The target is phosphoglycerate mutase from Alphaproteobacteria.

Target sequence: MTSSHAQKLLTFIRHAPSEPSGFLYGRYDADIGAIAPDTISFLRAQITKDSVIICSPATRCQKTCDAVLSNAYPRQTHDALWEQSFGTWDGTAFSQLPDIGNLTGEALADFTPPDGESFSDLCRRVHPIIENICLNETAQNITFFVHAGVIRAALSLAFSSHISALTCEIDPVSVTKLRYLGEPGFSVASVNRTALK

Starting minibinder sequence: MRERLILRLRHPFDPTKYLEAFVDDDGEVIVRYADMEIRFDAGGMDPREFLKRQRHKLRYIFIISGYPFFVEQLEER

Predicted complex (target, then binder):
């Protein structure tokens, strides 16, 4: 890919809410409920016509993409874009999670559930795939259907701080936009936009 | 089954968003925010005291779910 195509607009869409509510899904493959028509219209408006579409393998991301764009539109699926693994906690009710105490900052980012990933581990997994996509795709507009953790990992590329990215609110069916600028790296264009603004 | 509202915290910047907590007739404490509903067995404890004791767990749940940090408001209430 040439330097004339180095700059890209990256649009990140968090999947629709998982069903049932009240569970920590992580790498457990949960489904979604219905998506409101106004939300679908808002999400479609955020996607340029010539955008390359990239999805997490998760059912919740694939079905959100189907609802917004139709399953007839081409998409790439990348395993590295799965949500943070919470290991043995994946698929458990939130109420049943152990109390891990008042972790903040680096301790929170580095906390690793049994057999799972920390947020720092998630960033190490996600950063190379986003960078490689930016270097290898010729399209200037790329849209991702992914998870809150993955969006925060993407934001951490622009911040140069994964700890700071954990403070970002990422609602279901929200849109976050980054620009890949080549050598200068990434800039944040917007975070967590929803149909309700 | 009846639910009694025991706590309502308004999102500091979005007036359409609230964290709400309820207790039902079985003594379960229910926390709702956005698309989330979390049910706890409070074991007969006062529901507001129970919620304060769950504050670190709730903080972690909210953080990993992509939501704001409401736990500090629980300590003030």
């Amino acid at each position: 890919m040439t330097s004339s195509h180095a700059q890209k607009l990256l649009t990140f869409i968090r999947h629709a809410p998982s069903e049932p509510s009240g569970f920590l899904y992580g790498r457990y493959d949960a489904d979604i409920g219905a998506i409101a028509p106004d939300t679908i219209s808002f999400l479609r408006a955020q996607i340029t016509k010539d955008s390359v579409i990239i999805c997490s393998p998760a059912t919740r991301c694939q079905k959100t993409c189907d609802a917004v764009l139709s399953n007839a539109y081409p998409r790439q699926t990348h395993d590295a874009l799965w949500e943070q693994s919470f290991g043995t906690w994946d698929g458990t009710a939130f109420s049943q999670l152990p109390d891990i105490g008042n972790l903040t900052g680096e301790a929170l980012a580095d906390f690793t559930p049994p057999d799972g990933e920390s947020f720092s581990d998630l960033c190490r997994r996600v950063h190379p795939i986003i960078e490689n996509i930016c270097l290898n795709e010729t399209a200037q507009n790329i849209t991702f259907f992914v998870h809150a953790g993955v969006i925060r990992a993407a934001l951490s590329l622009a911040f140069s701080s994964h700890i700071s990215a954990l403070t970002c609110e990422i609602d279901p069916v929200s849109v976050t936009k980054l620009r890949y600028l080549g050598e200068p790296g990434f800039s944040v264009a917007s975070v967590n936009r929803t149909a309700l603004k | 089954m009846r639910e009694r509202l025991i706590l309502r915290l308004r999102h500091p910047f979005d007036p359409t968003k609230y964290l709400e907590a309820f207790v039902d007739d079985d003594g379960e404490v229910i926390v709702r925010y956005a698309d989330m509903e979390i049910r706890f067995d409070a074991g007969g404890m006062d529901p507001r005291e129970f919620l304060k004791r769950q504050r670190h767990k709730l903080r972690y749940i909210f953080i990993i779910s992509g939501y704001p940090f409401f736990v500090e408001q629980l300590e003030e209430r």

All structures and binding outcomes here are computed predictions, and none comes from an experiment.

Q: True or false: mutating His56 to Leu, Tyr60 to Val and Pro68 to Thr costs the binder some predicted binding.

A: True, predicted binding falls, so the starting design remains the incumbent. Binder Tyr60 nestles among target Trp89, Ile100, Leu108 and Phe111, whereas valine reaches only Ile100. Binder Leu56 also loses touch with target Gly101. Underfilling the hydrophobic pocket probably outweighs the new hydrogen bond from binder Thr68 to target Glu169.

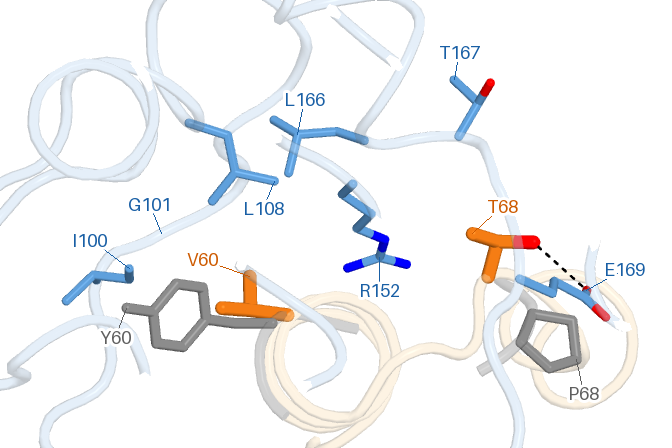
Tyr60 to Val and Pro68 to Thr, with old side chains gray, new ones orange and target residues, including Ile100, Leu108 and Glu169, blue. In every panel, a dashed line is a polar contact in that particular model; the text follows the consensus of the predictions, so the two can differ.

Q: What is the likely effect of the binder mutations His11 to Arg, Glu37 to Arg, Tyr60 to Val and Gly66 to His?

A: A large loss in predicted binding. Valine again leaves most of the pocket untouched. The binder also loses hydrogen bonds from position 66 to target Ile170 and from Ser65 to target Arg14, perhaps because histidine distorts a turn suited to glycine. New salt bridges to target Glu169 do not compensate.

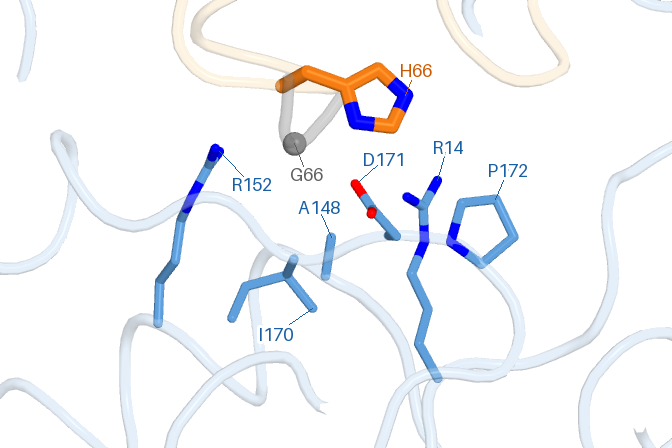
Gly66 to His near target Arg14, Arg152 and Ile170.

Q: If you try Arg53 to His, Lys57 to Leu, Arg59 to Lys and Tyr67 to Leu in the binder, what should you anticipate?

A: Essentially no change in predicted binding, and the incumbent stays. Binder Leu57 trades hydrogen bonds to the backbone of target Ser95 and Leu97 for packing against Leu97. Binder Lys59 keeps the bond to target Leu103 and adds one to Asn102, while binder Leu67 lets go of target Pro172. These gains and losses may cancel.

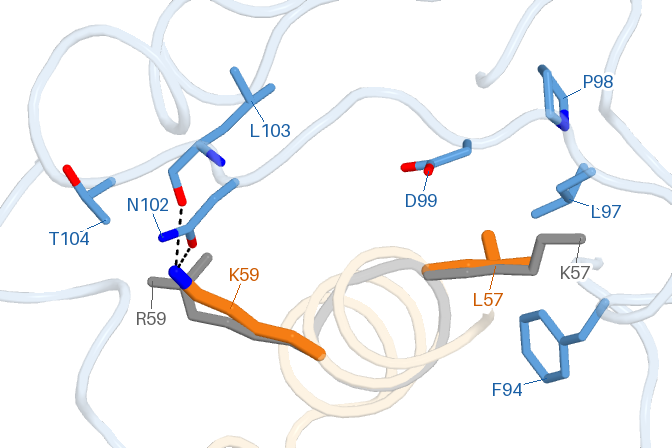
Lys57 to Leu and Arg59 to Lys beside target Leu97, Asn102 and Leu103.

Q: If the binder carries Phe13 to Lys, Glu20 to Arg and His56 to Tyr, does its predicted binding get stronger?

A: Yes, predicted binding strengthens, and this variant becomes the incumbent, carrying all three mutations forward. Binder Tyr56 lies against target Gly101 and Asn102, as histidine does, and binder Lys57 gains contact with target Asp99. The larger ring may cover this loop better. Binder positions 13 and 20 have no stable contact before or after, but their contribution cannot be ruled out.

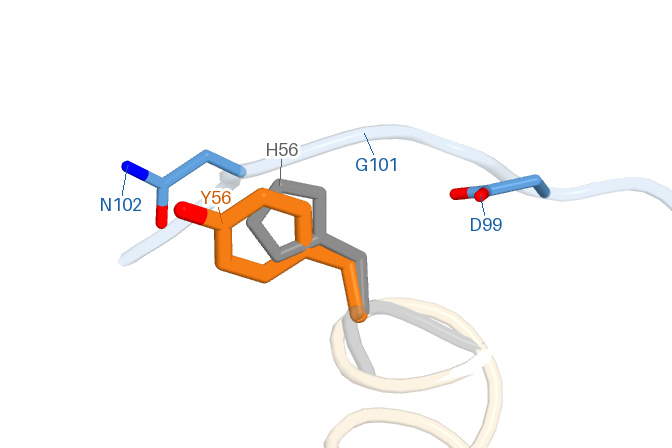
His56 to Tyr with target Asp99, Gly101 and Asn102.

Q: Which way does predicted affinity move with Ile38 to Met, Tyr56 to Arg and Ile61 to Phe in the binder?

A: Sharply downward in the prediction. Binder Arg56 gains a salt bridge to target Asp99, but binder Met38 loses target Ser95, and binder Tyr60 loses target Trp89. One possibility is that the bulkier Phe61, now touching target Leu97 as well as Phe94, shifts its neighbour in the pocket.

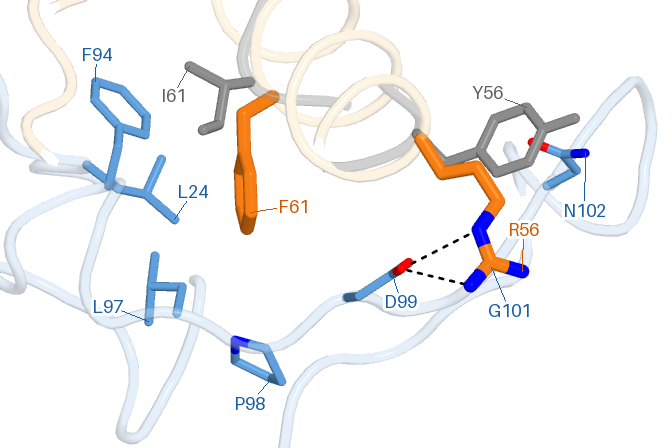
Tyr56 to Arg and Ile61 to Phe near target Phe94, Leu97 and Asp99.

Q: Are Met36 to Ala, Glu37 to Tyr, Lys57 to Gln and Arg59 to Asn bad news for the binder?

A: Yes, predicted binding suffers badly. The variant cannot be placed reliably, so its contacts are unknown. In the incumbent, Met36 touches target Phe94, while binder Lys57 and Arg59 donate hydrogen bonds along the target's Ser95 to Leu103 stretch. Shorter side chains may fail to reach these partners.

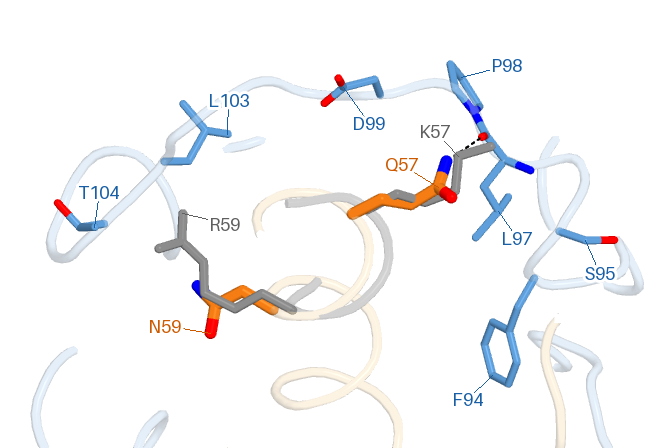
Lys57 to Gln and Arg59 to Asn with target Ser95, Leu97 and Leu103.

Q: True or false: Glu37 to Phe, Ile38 to Tyr, Phe40 to Tyr and Lys57 to Ala cost the binder some predicted binding.

A: True, and the predicted loss is large. Binder Ala57 has no side-chain donor for the backbone of target Ser95 and Leu97, and lacks the bulk that may let leucine compensate. Although binder Phe37 now rests on target Ser21, binder Tyr38 loses target Ser95 and binder Met36 leaves target Phe94.

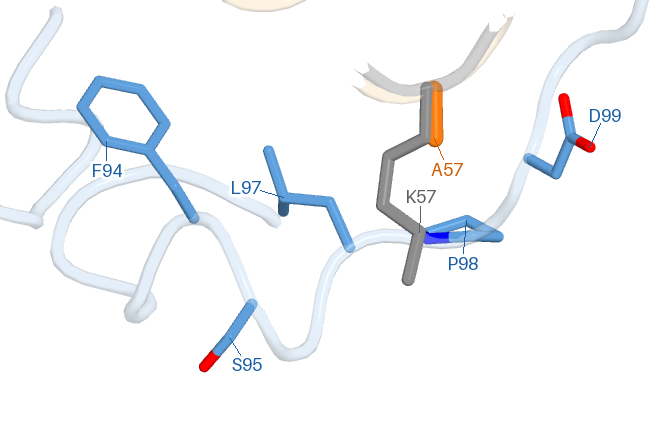
Lys57 to Ala beside target Ser95, Leu97 and Asp99.

Q: What is the likely effect of Arg39 to Ser, Lys57 to Trp and Ile64 to Tyr in the binder?

A: A steep drop in predicted binding, with no dependable model of the complex. Binder Ile64 normally fits against target Leu24 and Phe86, where tyrosine may be too large. Tryptophan also removes the flexible, charged donor of binder Lys57. Any of the three mutations could contribute.

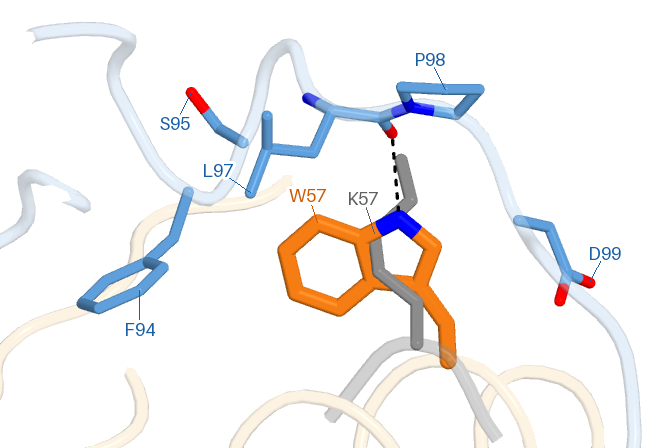
Lys57 to Trp near target Phe94, Ser95 and Leu97.

Q: If you try Lys17 to Leu, Ile64 to Met and Ser65 to Thr in the binder, what outcome do you expect?

A: A large decline in predicted binding. Binder Leu17 cannot keep the salt bridge to target Asp171. Binder Met64 retains target Phe86 but exchanges Leu24 for Leu108 and Leu166, and binder Thr65 adds contact with target Phe94. The extra packing apparently cannot replace the charge pair, the isoleucine's fit, or both.

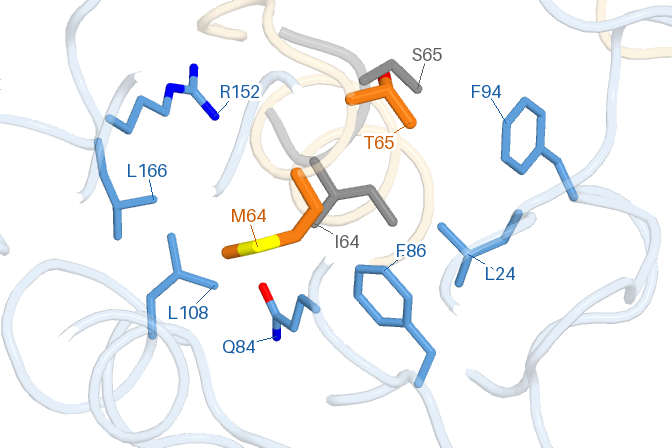
Ile64 to Met and Ser65 to Thr among target Leu24, Phe86, Phe94 and Leu166.

Q: If the binder carries Ile38 to Tyr, Arg39 to His, Phe40 to Leu and Ile63 to Tyr, is it predicted to bind more strongly?

A: No, it is predicted to bind far more weakly. Binder Tyr63 preserves the contacts with target Leu108 and Arg152. The trouble more likely lies at target Ser95, which loses both packing from binder position 38 and the backbone hydrogen bond from position 39.

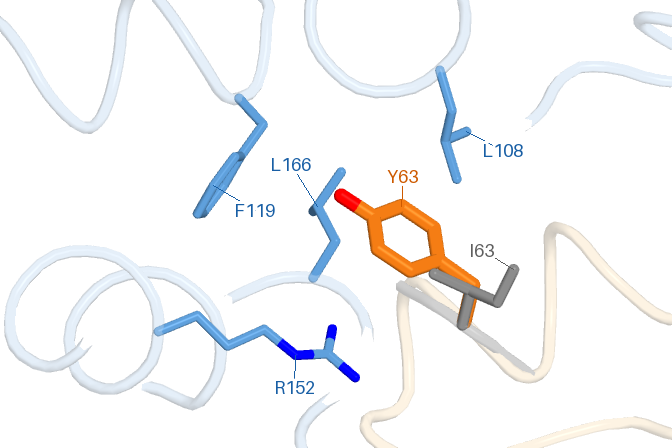
Ile63 to Tyr with target Leu108, Arg152 and Leu166.

Q: In which direction do the binder mutations Met36 to Gln, Tyr60 to Ser, Ile63 to Leu and Tyr67 to Phe move predicted affinity?

A: Predicted affinity moves far downward. Small, polar Ser60 touches only Ile100 in the target's hydrophobic pocket, echoing valine. Binder Leu63 merely grazes its neighbours, and binder Phe67 loses target Asp171 and Pro172. The whole segment seems to loosen, despite a new hydrogen bond from binder Gln36 to target Gly22.

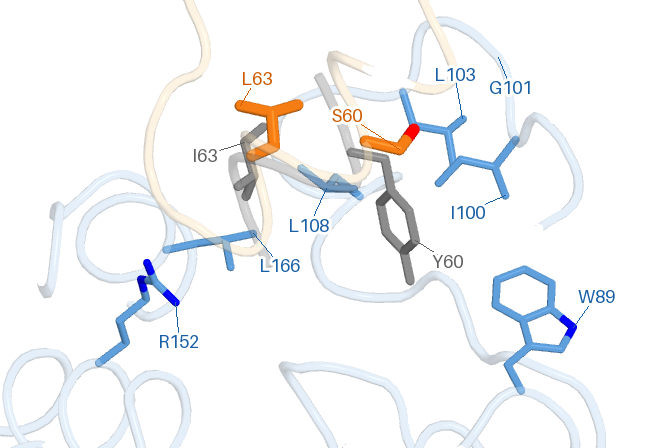
Tyr60 to Ser and Ile63 to Leu near target Trp89, Ile100 and Leu108.

Q: Do Phe40 to Thr, Tyr56 to Phe, Arg59 to Trp and Ile61 to Glu spell trouble for the binder?

A: Yes, predicted binding suffers greatly, and the variant's placement is too uncertain to read contacts from. In the incumbent, Ile61 sits against target Phe94, a poor partner for a carboxylate that prefers water. Replacing binder Arg59 may also sacrifice hydrogen bonds to target Asn102 and Leu103.

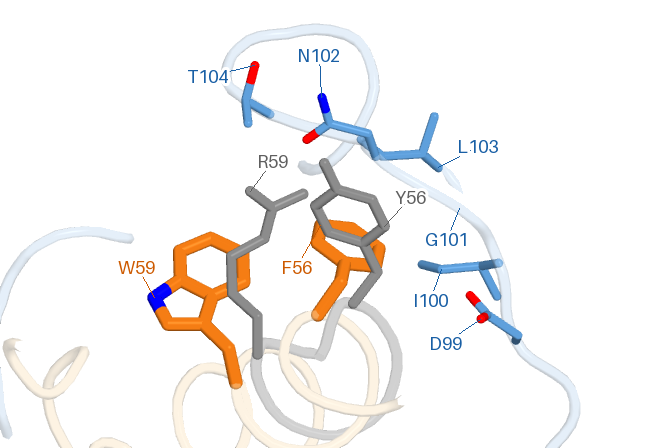
Tyr56 to Phe and Arg59 to Trp, overlaid on the incumbent's pose, near target Gly101, Asn102 and Leu103.

Q: True or false: Lys17 to Glu, Lys57 to Asn and Gly66 to Phe reduce the binder's predicted affinity.

A: True, predicted affinity falls heavily, and no trustworthy bound arrangement emerges. Judging from the incumbent, binder Glu17 would face the like charge of target Asp171, and binder Asn57 may fall short of the target backbone. Binder Phe66 could crowd the spot where glycine bonds to target Ile170.

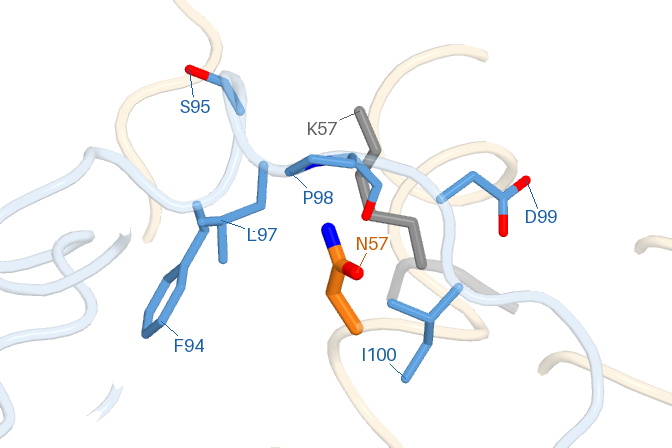
Lys57 to Asn beside target Ser95, Leu97 and Asp99.

Q: What is the likely effect of Glu28 to Phe, Ala34 to Met, Ile63 to Leu and Pro68 to Leu in the binder?

A: A gain in predicted binding, and this variant becomes the incumbent with all four mutations. Binder Met34 reaches target Asp171, while binder Leu63 and Leu68 keep their positions' contacts and add target Leu166 and Thr167, respectively. Binder Phe28 makes no lasting contact. Elsewhere, binder Asp14 pairs with target Lys197, though binder Met36 leaves target Phe94. Broader packing plausibly helps, but no single mutation can take the credit, and Leu63 also appears in the poor Ser60 variant.

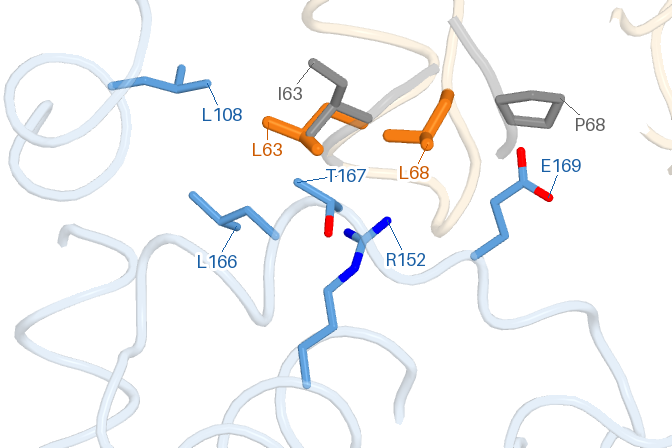
Ile63 to Leu and Pro68 to Leu with target Leu108, Leu166, Thr167 and Glu169.

Q: If you try Ile38 to Ser, Arg59 to Val and Tyr60 to Ala in the binder, what do you anticipate?

A: A severe decline in predicted binding, so the incumbent stands. The modelled complex is unreliable, but these smaller side chains presumably give up packing against target Phe94, hydrogen bonds to target Asn102 and Leu103, and most of the pocket around target Trp89.

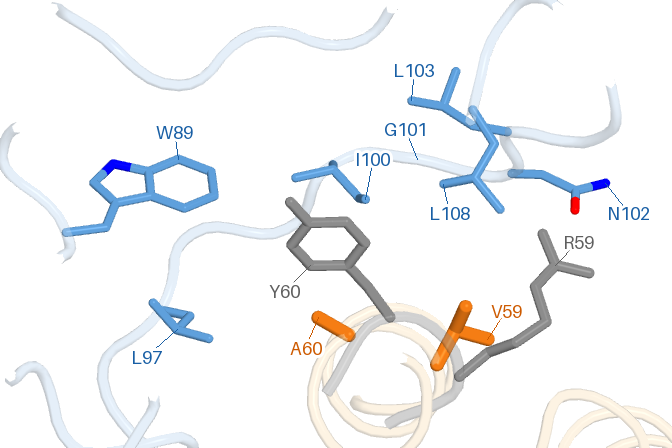
Tyr60 to Ala and Arg59 to Val near target Trp89, Ile100 and Leu103.

The best design overall is predicted to bind better than the start, with a confidently modelled interface. It carries Phe13 to Lys, Glu20 to Arg, Glu28 to Phe, Ala34 to Met, His56 to Tyr, Ile63 to Leu and Pro68 to Leu.

Final sequence: MRERLILRLRHPKDPTKYLRAFVDDDGFVIVRYMDMEIRFDAGGMDPREFLKRQRYKLRYIFLISGYLFFVEQLEER

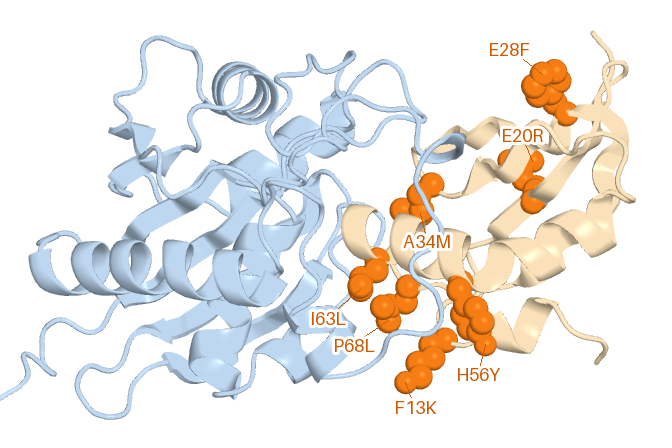
The final complex, with the target pale blue, the binder pale orange and side chains that differ from the start as orange spheres.

Against this target, the predictions favor a binder helix with a large aromatic at position 60, where tyrosine meets target Trp89, Ile100, Leu108 and Phe111. Around it they favor medium aliphatic side chains: binder Ile61 against target Phe94, binder Leu63 against target Leu108 and Leu166, and binder Ile64 against target Leu24 and Phe86. A ring at binder position 56 and long hydrogen-bond donors at 57 and 59 suit the target's Ser95 to Leu103 stretch, although a variant with Leu57 and Lys59 holds level.

Beyond the helix, they favor keeping the binder's Ile38 to Phe40 strand against target Phe94 and Ser95, its positive Lys17 opposite target Asp171, and its small Gly66 beside target Ile170. Binder Met34 and Leu68 may add useful packing.

They disfavor shrinking binder Tyr60, enlarging Gly66, replacing Ile38, removing the positive charge at 17, and putting bulk or charge at 61 or a ring at 64. Because every variant combines mutations, each of these preferences remains an inference.